A nanobody against a bacterial HicA family toxin

The target was a bacterial HicA family toxin of a type II toxin-antitoxin system: MGKFENLLDKILRGLADNNIDFQELCRLLVRFGFDERIKGSHHIFSKEGVEEIINLQSASAGKAKGYQVKQVRSIILKYRLLSPKENE

The starting binder was a nanobody, numbered sequentially along its chain: ELQLVESGGGLVQAGGSLTVSCAASGSVSGINQMGWSRQAPGKERELVAEINSDGDTDYADTVKGRFTISRDNAKNTLYLQMNSLKPEDTAMYYCAALVSNRAIKDIDEYWGQGTQVTVSG

Computed backbone of the complex, before any changes:
């Protein structure tokens, strides 16, 4: 099972939201086809067909903020983002 | 077109408490996150506390357990309750709001003018 699939499973289970690596979370969103724009310390993600604009900002020790992981999980489930679009 | 006005700053003795407020007016729809930052003389502005539209909060380690952020959505007002104040908490406190702009797929950031908190002793 690949690194991306392991991260996605970790996010979907929701049991380790305070232990998600920030840079890996950003790469996961890009692999789902989000466009990333960096604005100061904020990483802004948008994707055609997704209503929400995702704003991520790292917590200490290079971790994502737990409530932002929760937001990302909700968007993944709402739009059924189950496969990365990298190879298309 | 969003306006943020802070109030409630002042002089307080170490160990004391103070609540600062931030009233949001104008185009308040679409506010997804609000927060407090502070800047002491000669230092960079630092995030103190933030709260999203679902009520989830995050705090800087230096204030965790002493400060509480809350939001009254009916009044579009953000609060920061500051307890056990220390001289190191002396700073200008700024309110900020992040608003999603779906038309350009971006986040707009708005800031207030700040309210001074001075902790003596």
């Amino acid at each position: 099972m690949g690194k991306f699939e392991n991260l996605l499973d970790k996010i979907l289970r929701g049991l380790a939201d305070n232990n998600i690596d920030f840079q890996e979370l950003c790469r996961l969103l890009v692999r789902f086809g989000f466009d990333e724009r960096i604005k100061g310390s904020h990483h802004i993600f948008s994707k055609e067909g997704v209503e929400e604009i995702i704003n991520l900002q790292s917590a200490s020790a290079g971790k994502a903020k737990g409530y932002q992981v929760k937001q990302v999980r909700s968007i993944i489930l709402k739009y059924r983002l189950l496969s990365p679009k990298e190879n298309e | 077109e969003l306006q943020l006005v802070e109030s409630g700053g002042g002089l307080v003795q170490a160990g004391g408490s103070l609540t600062v407020s931030c009233a949001a007016s104008g185009s308040v729809s679409g506010i997804n996150q609000m927060g407090w930052s502070r800047q002491a003389p000669g230092k960079e502005r630092e995030l103190v506390a933030e709260i999203n539209s679902d009520g989830d909060t995050d705090y800087a380690d230096t204030v965790k357990g002493r400060f509480t952020i809350s939001r009254d959505n009916a009044k579009n007002t953000l609060y920061l309750q500051m307890n056990s104040l220390k001289p190191e908490d002396t700073a200008m406190y700024y309110c900020a709001a992040l608003v999603s702009n779906r038309a350009i797929k971006d986040i707009d950031e708005y800031w207030g003018q700040g309210t001074q908190v001075t902790v003596s002793g």

All structures and binding effects described here were inferred by computation, not observed.

Trial 1 changed the binder's Thr57 to Asn in CDR2 and Ile107 to Pro in CDR3. In silico, affinity declined relative to the starting design. Thr57 had made no lasting contact, but Ile107 had packed against target Ile44 and Ile53 and hydrogen-bonded through its backbone to Lys39. Proline may have disturbed that backbone pairing, although the variant could not be placed reliably.

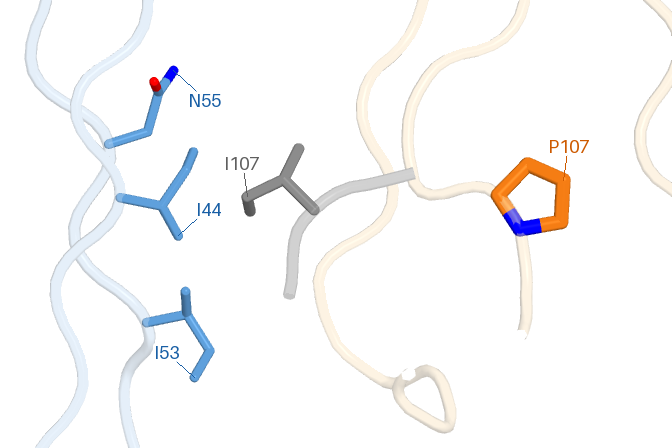
Binder Ile107 to Pro, overlaid on the earlier pose, with the old side chain gray, the new one orange, and target Ile44, Ile53 and Asn55 blue. Throughout, dashed lines are the polar contacts of just the one model drawn; some don't hold up in repeat predictions, and the text doesn't count them.

Trial 2 changed Gln33 to Ile in CDR1, Asn52 to Ile in CDR2 and Ser100 to Trp in CDR3. The predicted consequence for complex formation was a large loss. Gln33 had hydrogen-bonded to target Tyr67, which Asn52 grazed, while Ser100 had brushed target Ile53. No dependable structure emerged to show which change mattered.

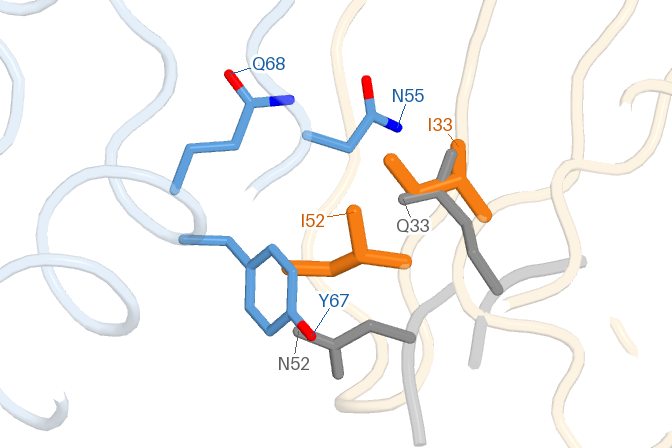
Gln33 to Ile and Asn52 to Ile, with target Asn55, Tyr67 and Gln68.

Trial 3 changed Ser100 to Met and Lys105 to Thr in CDR3. So altered, the binder was expected to grip more loosely. Its placement was uncertain, but threonine may have been too short to reproduce lysine's packing against target Ser46 and Ile53, or methionine may have fitted poorly.

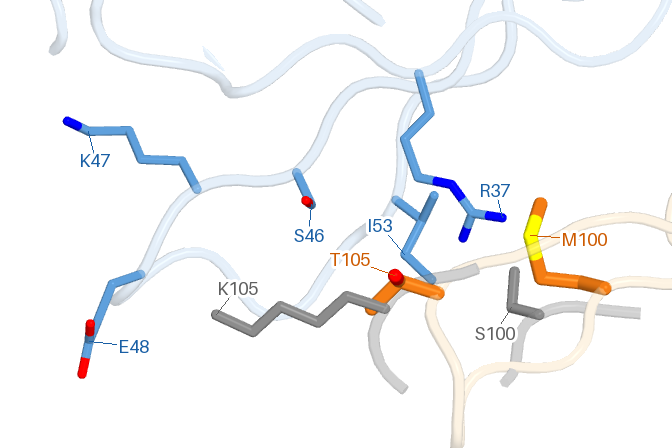
Lys105 to Thr and Ser100 to Met, with target Ser46, Glu48 and Ile53.

Trial 4 changed Asp56 to Trp and Thr57 to Trp in CDR2, and Leu98 to Asn and Lys105 to Asn in CDR3. Modelled target engagement was comparable to that of the starting design, which was retained. Trp56 stayed against target Tyr67 but exchanged a salt bridge to Lys70 for packing, while Trp57 and Asn98 made only glancing contacts. Asn105 kept target Ser46 but lost Ile53, which binder Arg102 picked up. Gains and losses may have cancelled.

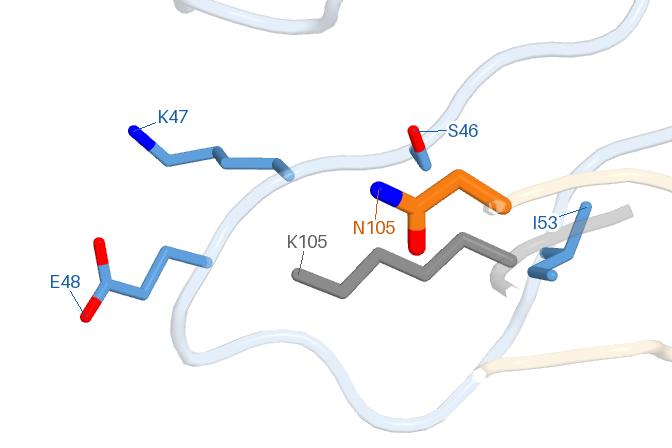
Lys105 to Asn, with target Ser46, Glu48 and Ile53.

Trial 5 changed Glu50 to Tyr in CDR2 and Glu109 to Leu in CDR3. The computed effect on binding was unfavorable, and the pose was unresolved. Glu109 had only skimmed target His42, whereas Glu50 had formed a salt bridge with target Lys65 and a hydrogen bond to Tyr67. Losing that charge pair was a plausible cause.

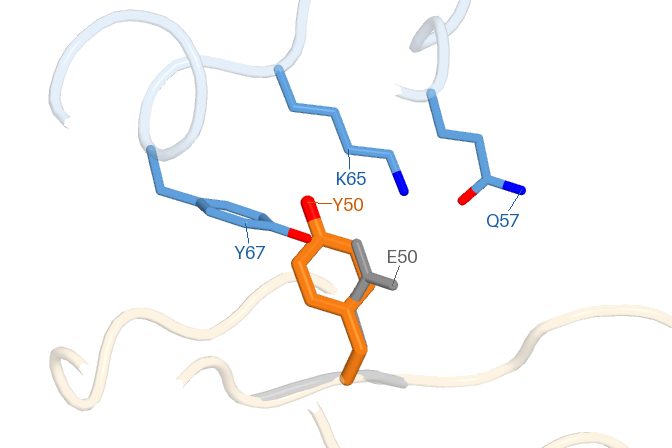
Glu50 to Tyr, overlaid on the earlier pose, with target Lys65 and Tyr67.

Trial 6 changed Asn32 to Gln in CDR1. In silico, affinity improved, and this variant became the working design. Asn32 had lacked a steady partner, but Gln32 hydrogen-bonded to the backbone of target Ile53, probably because an extra methylene brought its amide within reach. Binder Lys105 also gained a salt bridge with target Glu48.

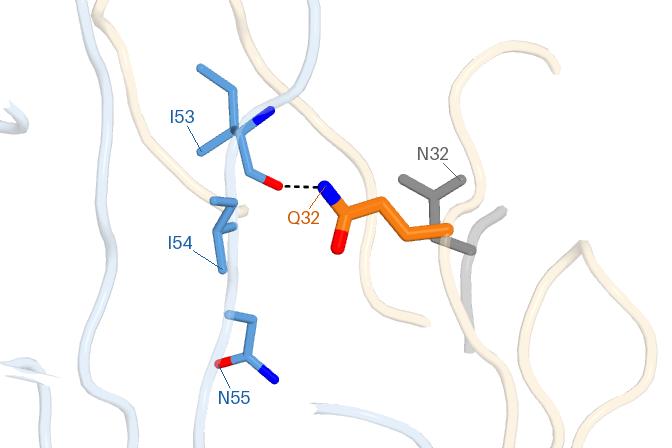
Asn32 to Gln, with target Ile53, Ile54 and Asn55.

Trial 7 changed Gln33 to Leu and Leu98 to Trp. The predicted result was a gain in complex formation, and both were kept. Leu33 packed against target Tyr67 in place of a hydrogen bond, and Trp98 took over leucine's contact with target His42, perhaps offering that ring a broader surface. Binder Glu109 lost a hydrogen bond to His42, while target Asn55 gained one from Gln32 and packing from Ile107. Neither change could be credited alone.

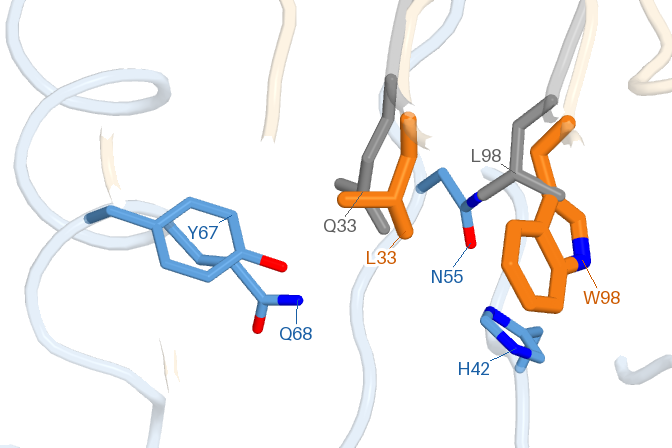
Leu98 to Trp and Gln33 to Leu, with target His42, Asn55 and Tyr67.

Trial 8 changed Glu50 to Gln and Asp58 to Tyr in CDR2. The binder was then expected to hold far more loosely than the working design. Both acids had rested against target Lys65 and Tyr67. No trustworthy pose was found, but removing negative charge beside the lysine was a likely cost, since glutamine preserves glutamate's shape without its salt bridge.

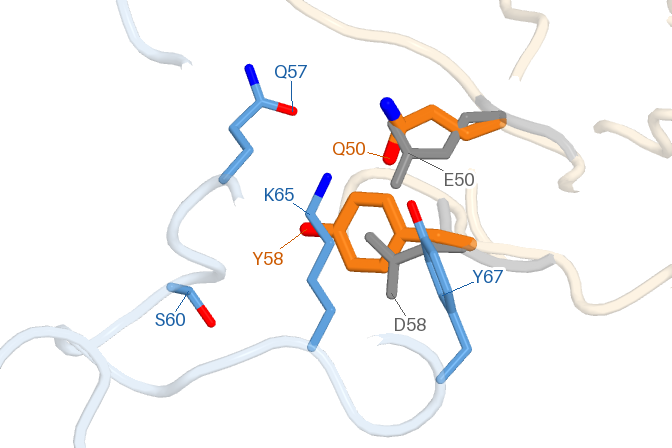
Asp58 to Tyr and Glu50 to Gln, overlaid on the earlier pose, with target Lys65 and Tyr67.

Trial 9 changed Trp98 to Gln, Arg102 to His, Ile104 to Glu and Asp106 to Trp, all in CDR3. Modelled engagement was reduced. Trp106 packed against target Arg37, Lys39 and Ile44 but could not replace aspartate's salt bridges to the basic pair. Gln98 traded packing on target His42 for a hydrogen bond to Asn55, which binder Gln32 lost. New contacts from His102 to target Ile53 and from the Glu104 backbone to target Arg37 apparently did not compensate.

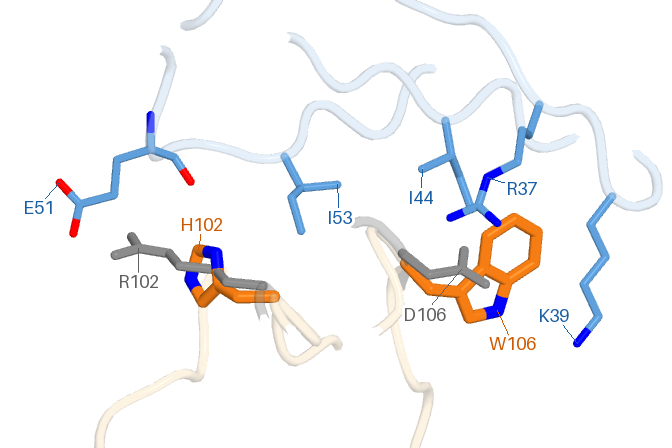
Asp106 to Trp and Arg102 to His, with target Arg37, Lys39, Glu51 and Ile53.

Trial 10 changed Lys105 to Arg. The computed effect on binding was about neutral, and the change was set aside. Arginine kept the contact with target Ser46 and packed against Glu48, while the salt bridge moved from Glu48 to target Asp35, seemingly an even exchange.

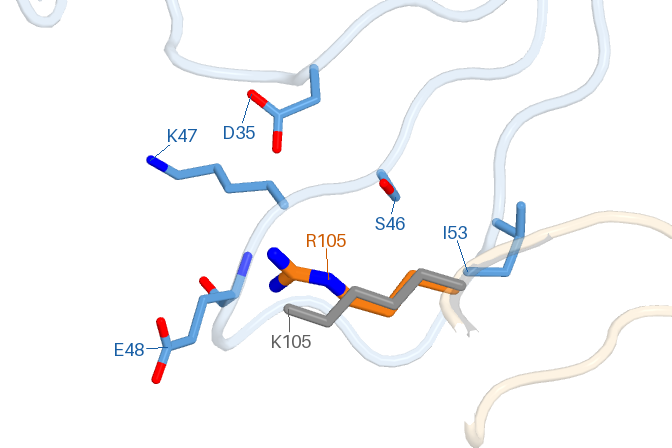
Lys105 to Arg, with target Asp35, Ser46 and Glu48.

Trial 11 changed Arg102 to Tyr. In silico, affinity was on par with the working design, which stood. Arginine had lain against target Glu51 and hydrogen-bonded to its backbone. Tyrosine rested on target Ile53 instead, suggesting that hydrophobic packing could substitute for the polar contact.

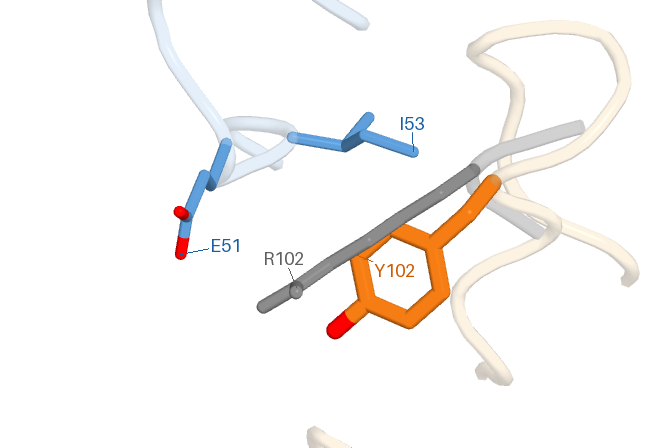
Arg102 to Tyr, with target Glu51 and Ile53.

Trial 12 changed Asp58 to Gln, Arg102 to Asn, Lys105 to Phe and Asp106 to Trp. A large loss in complex formation was predicted, with no reliable binding geometry. Every change removed a charge, including those pairing Lys105 with target Glu48 and Asp106 with target Arg37 and Lys39. Poorer charge complementarity was a reasonable explanation.

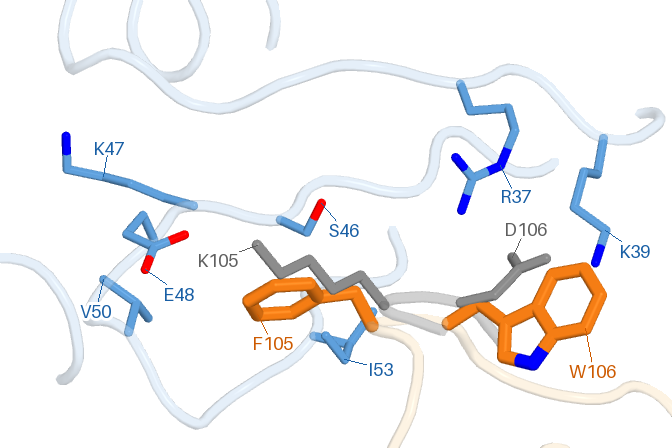
Lys105 to Phe and Asp106 to Trp, overlaid on the earlier pose, with target Arg37, Lys39 and Glu48.

Trial 13 changed Gly30 to Asn in CDR1, Ser100 to Asn and Ile107 to Val. With these in place, the binder was expected to grip more tightly, and it became the working design. Asn100 packed against target Ile53, which serine had scarcely reached. Val107 gave up target Asn55 but preserved the backbone bond to Lys39 and the hydrophobic contact with Ile44 and Ile53. Position 30 still had no steady partner. Binder Asp106 added packing against target Arg37, so CDR3 may have settled more snugly.

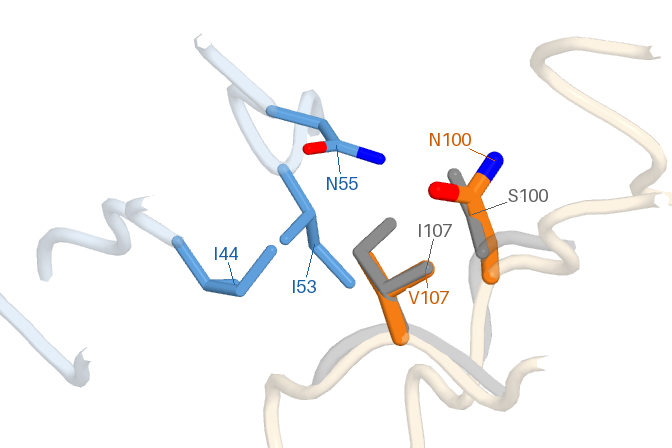
Ile107 to Val and Ser100 to Asn, with target Ile44, Ile53 and Asn55.

Trial 14 changed Glu50 to Tyr, Arg102 to Asn and Asp106 to Gln. Modelled engagement fell sharply, and the complex was poorly defined. Arg102 had bonded to the backbone of target Glu51 but had been replaceable in trial 11. Suspicion therefore fell on losing the acids that paired with target Lys65, Arg37 and Lys39.

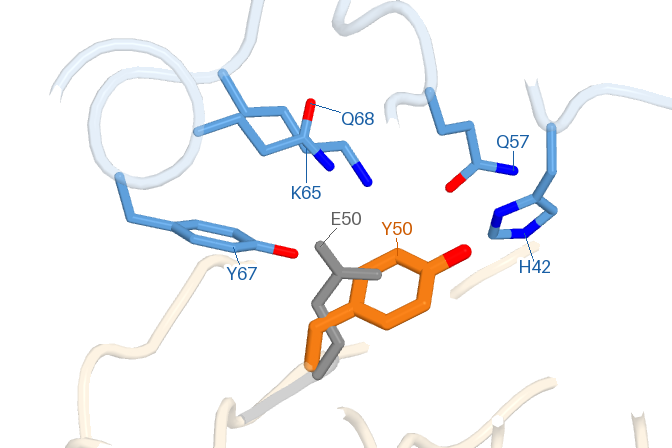
Glu50 to Tyr, overlaid on the earlier pose, with target Gln57, Lys65 and Tyr67.

Trial 15 changed Ser29 to Asp in CDR1, Arg102 to Tyr, Ile104 to Val and Lys105 to Arg. The computed effect on binding was favorable, and all were carried forward. Val104 and Arg105 made new hydrogen bonds through their backbones to target strand residues Arg37 and Ser46, respectively. Tyr102 packed against target Ile53 as Asn100 eased away, and position 29 remained without stable contact. The changes at 102 and 105 had each been neutral earlier, so the benefit presumably came from the others or from the combination.

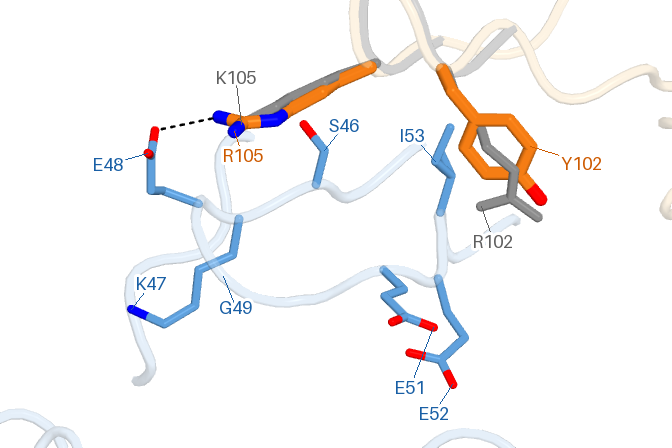
Lys105 to Arg and Arg102 to Tyr, with target Ser46, Glu48, Glu51 and Ile53.

Trial 16 changed Asn100 to Met. In silico, affinity declined steeply relative to the working design. Methionine packed against target Ile53, which asparagine had by then touched only lightly, so the contacts did not explain the loss.

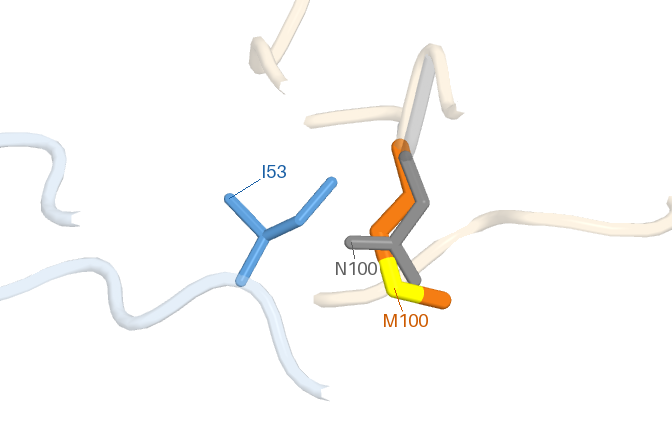
Asn100 to Met, with target Ile53.

Trial 17 changed Glu50 to Gln, Asn52 to Leu, Asp56 to Gly and Asp106 to Val. The predicted consequence was a large loss in complex formation, without a credible pose. The replaced CDR2 residues had all lain against target Tyr67, and the acids had paired with target Lys65, Lys70, Arg37 and Lys39. Neutral replacements probably weakened the hold of CDR2 and CDR3 together.

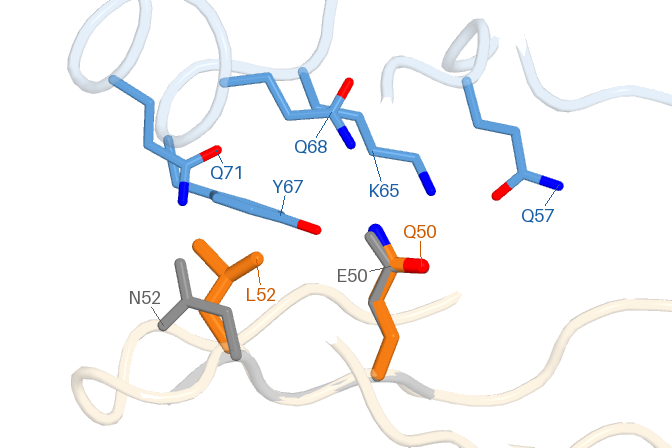
Glu50 to Gln and Asn52 to Leu, overlaid on the earlier pose, with target Lys65, Tyr67 and Gln68.

The best design came from trial 15 and included the changes from trials 6, 7 and 13. It had a confidently modelled interface and was predicted to bind far better than the starting nanobody.

Its sequence was: ELQLVESGGGLVQAGGSLTVSCAASGSVDNIQLMGWSRQAPGKERELVAEINSDGDTDYADTVKGRFTISRDNAKNTLYLQMNSLKPEDTAMYYCAAWVNNYAVRDVDEYWGQGTQVTVSG

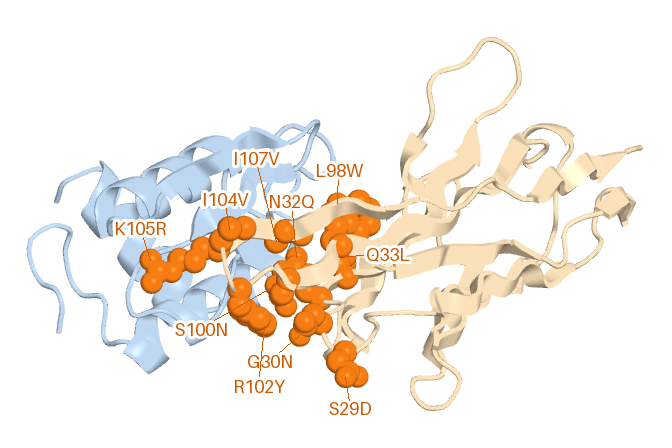
The whole final complex, with the target pale blue, the binder pale orange and side chains differing from the start as orange spheres.

The predictions favored a binder that met the target's basic residues with acids: Glu50 and Asp58 at target Lys65, and Asp106 at target Arg37 and Lys39. Every variant that replaced one of these fared worse, though always alongside other changes. Binder Asp56, paired with target Lys70, appeared more negotiable. The CDR2 acids and Asn52 also supplied packing around target Tyr67.

Elsewhere, the predictions favored glutamine at binder position 32, long enough to reach the backbone of target Ile53, and Trp98 against target His42, introduced together with Leu33. CDR3 did best with backbone hydrogen bonds from positions 104, 105 and 107, a long basic side chain at 105, and a branched aliphatic one at 107 against target Ile44 and Ile53. Position 102 accepted arginine or tyrosine. The predictions argued against neutralizing the key acids, against methionine at 100 despite its added contact and, less certainly, against tryptophan at 100 or proline at 107.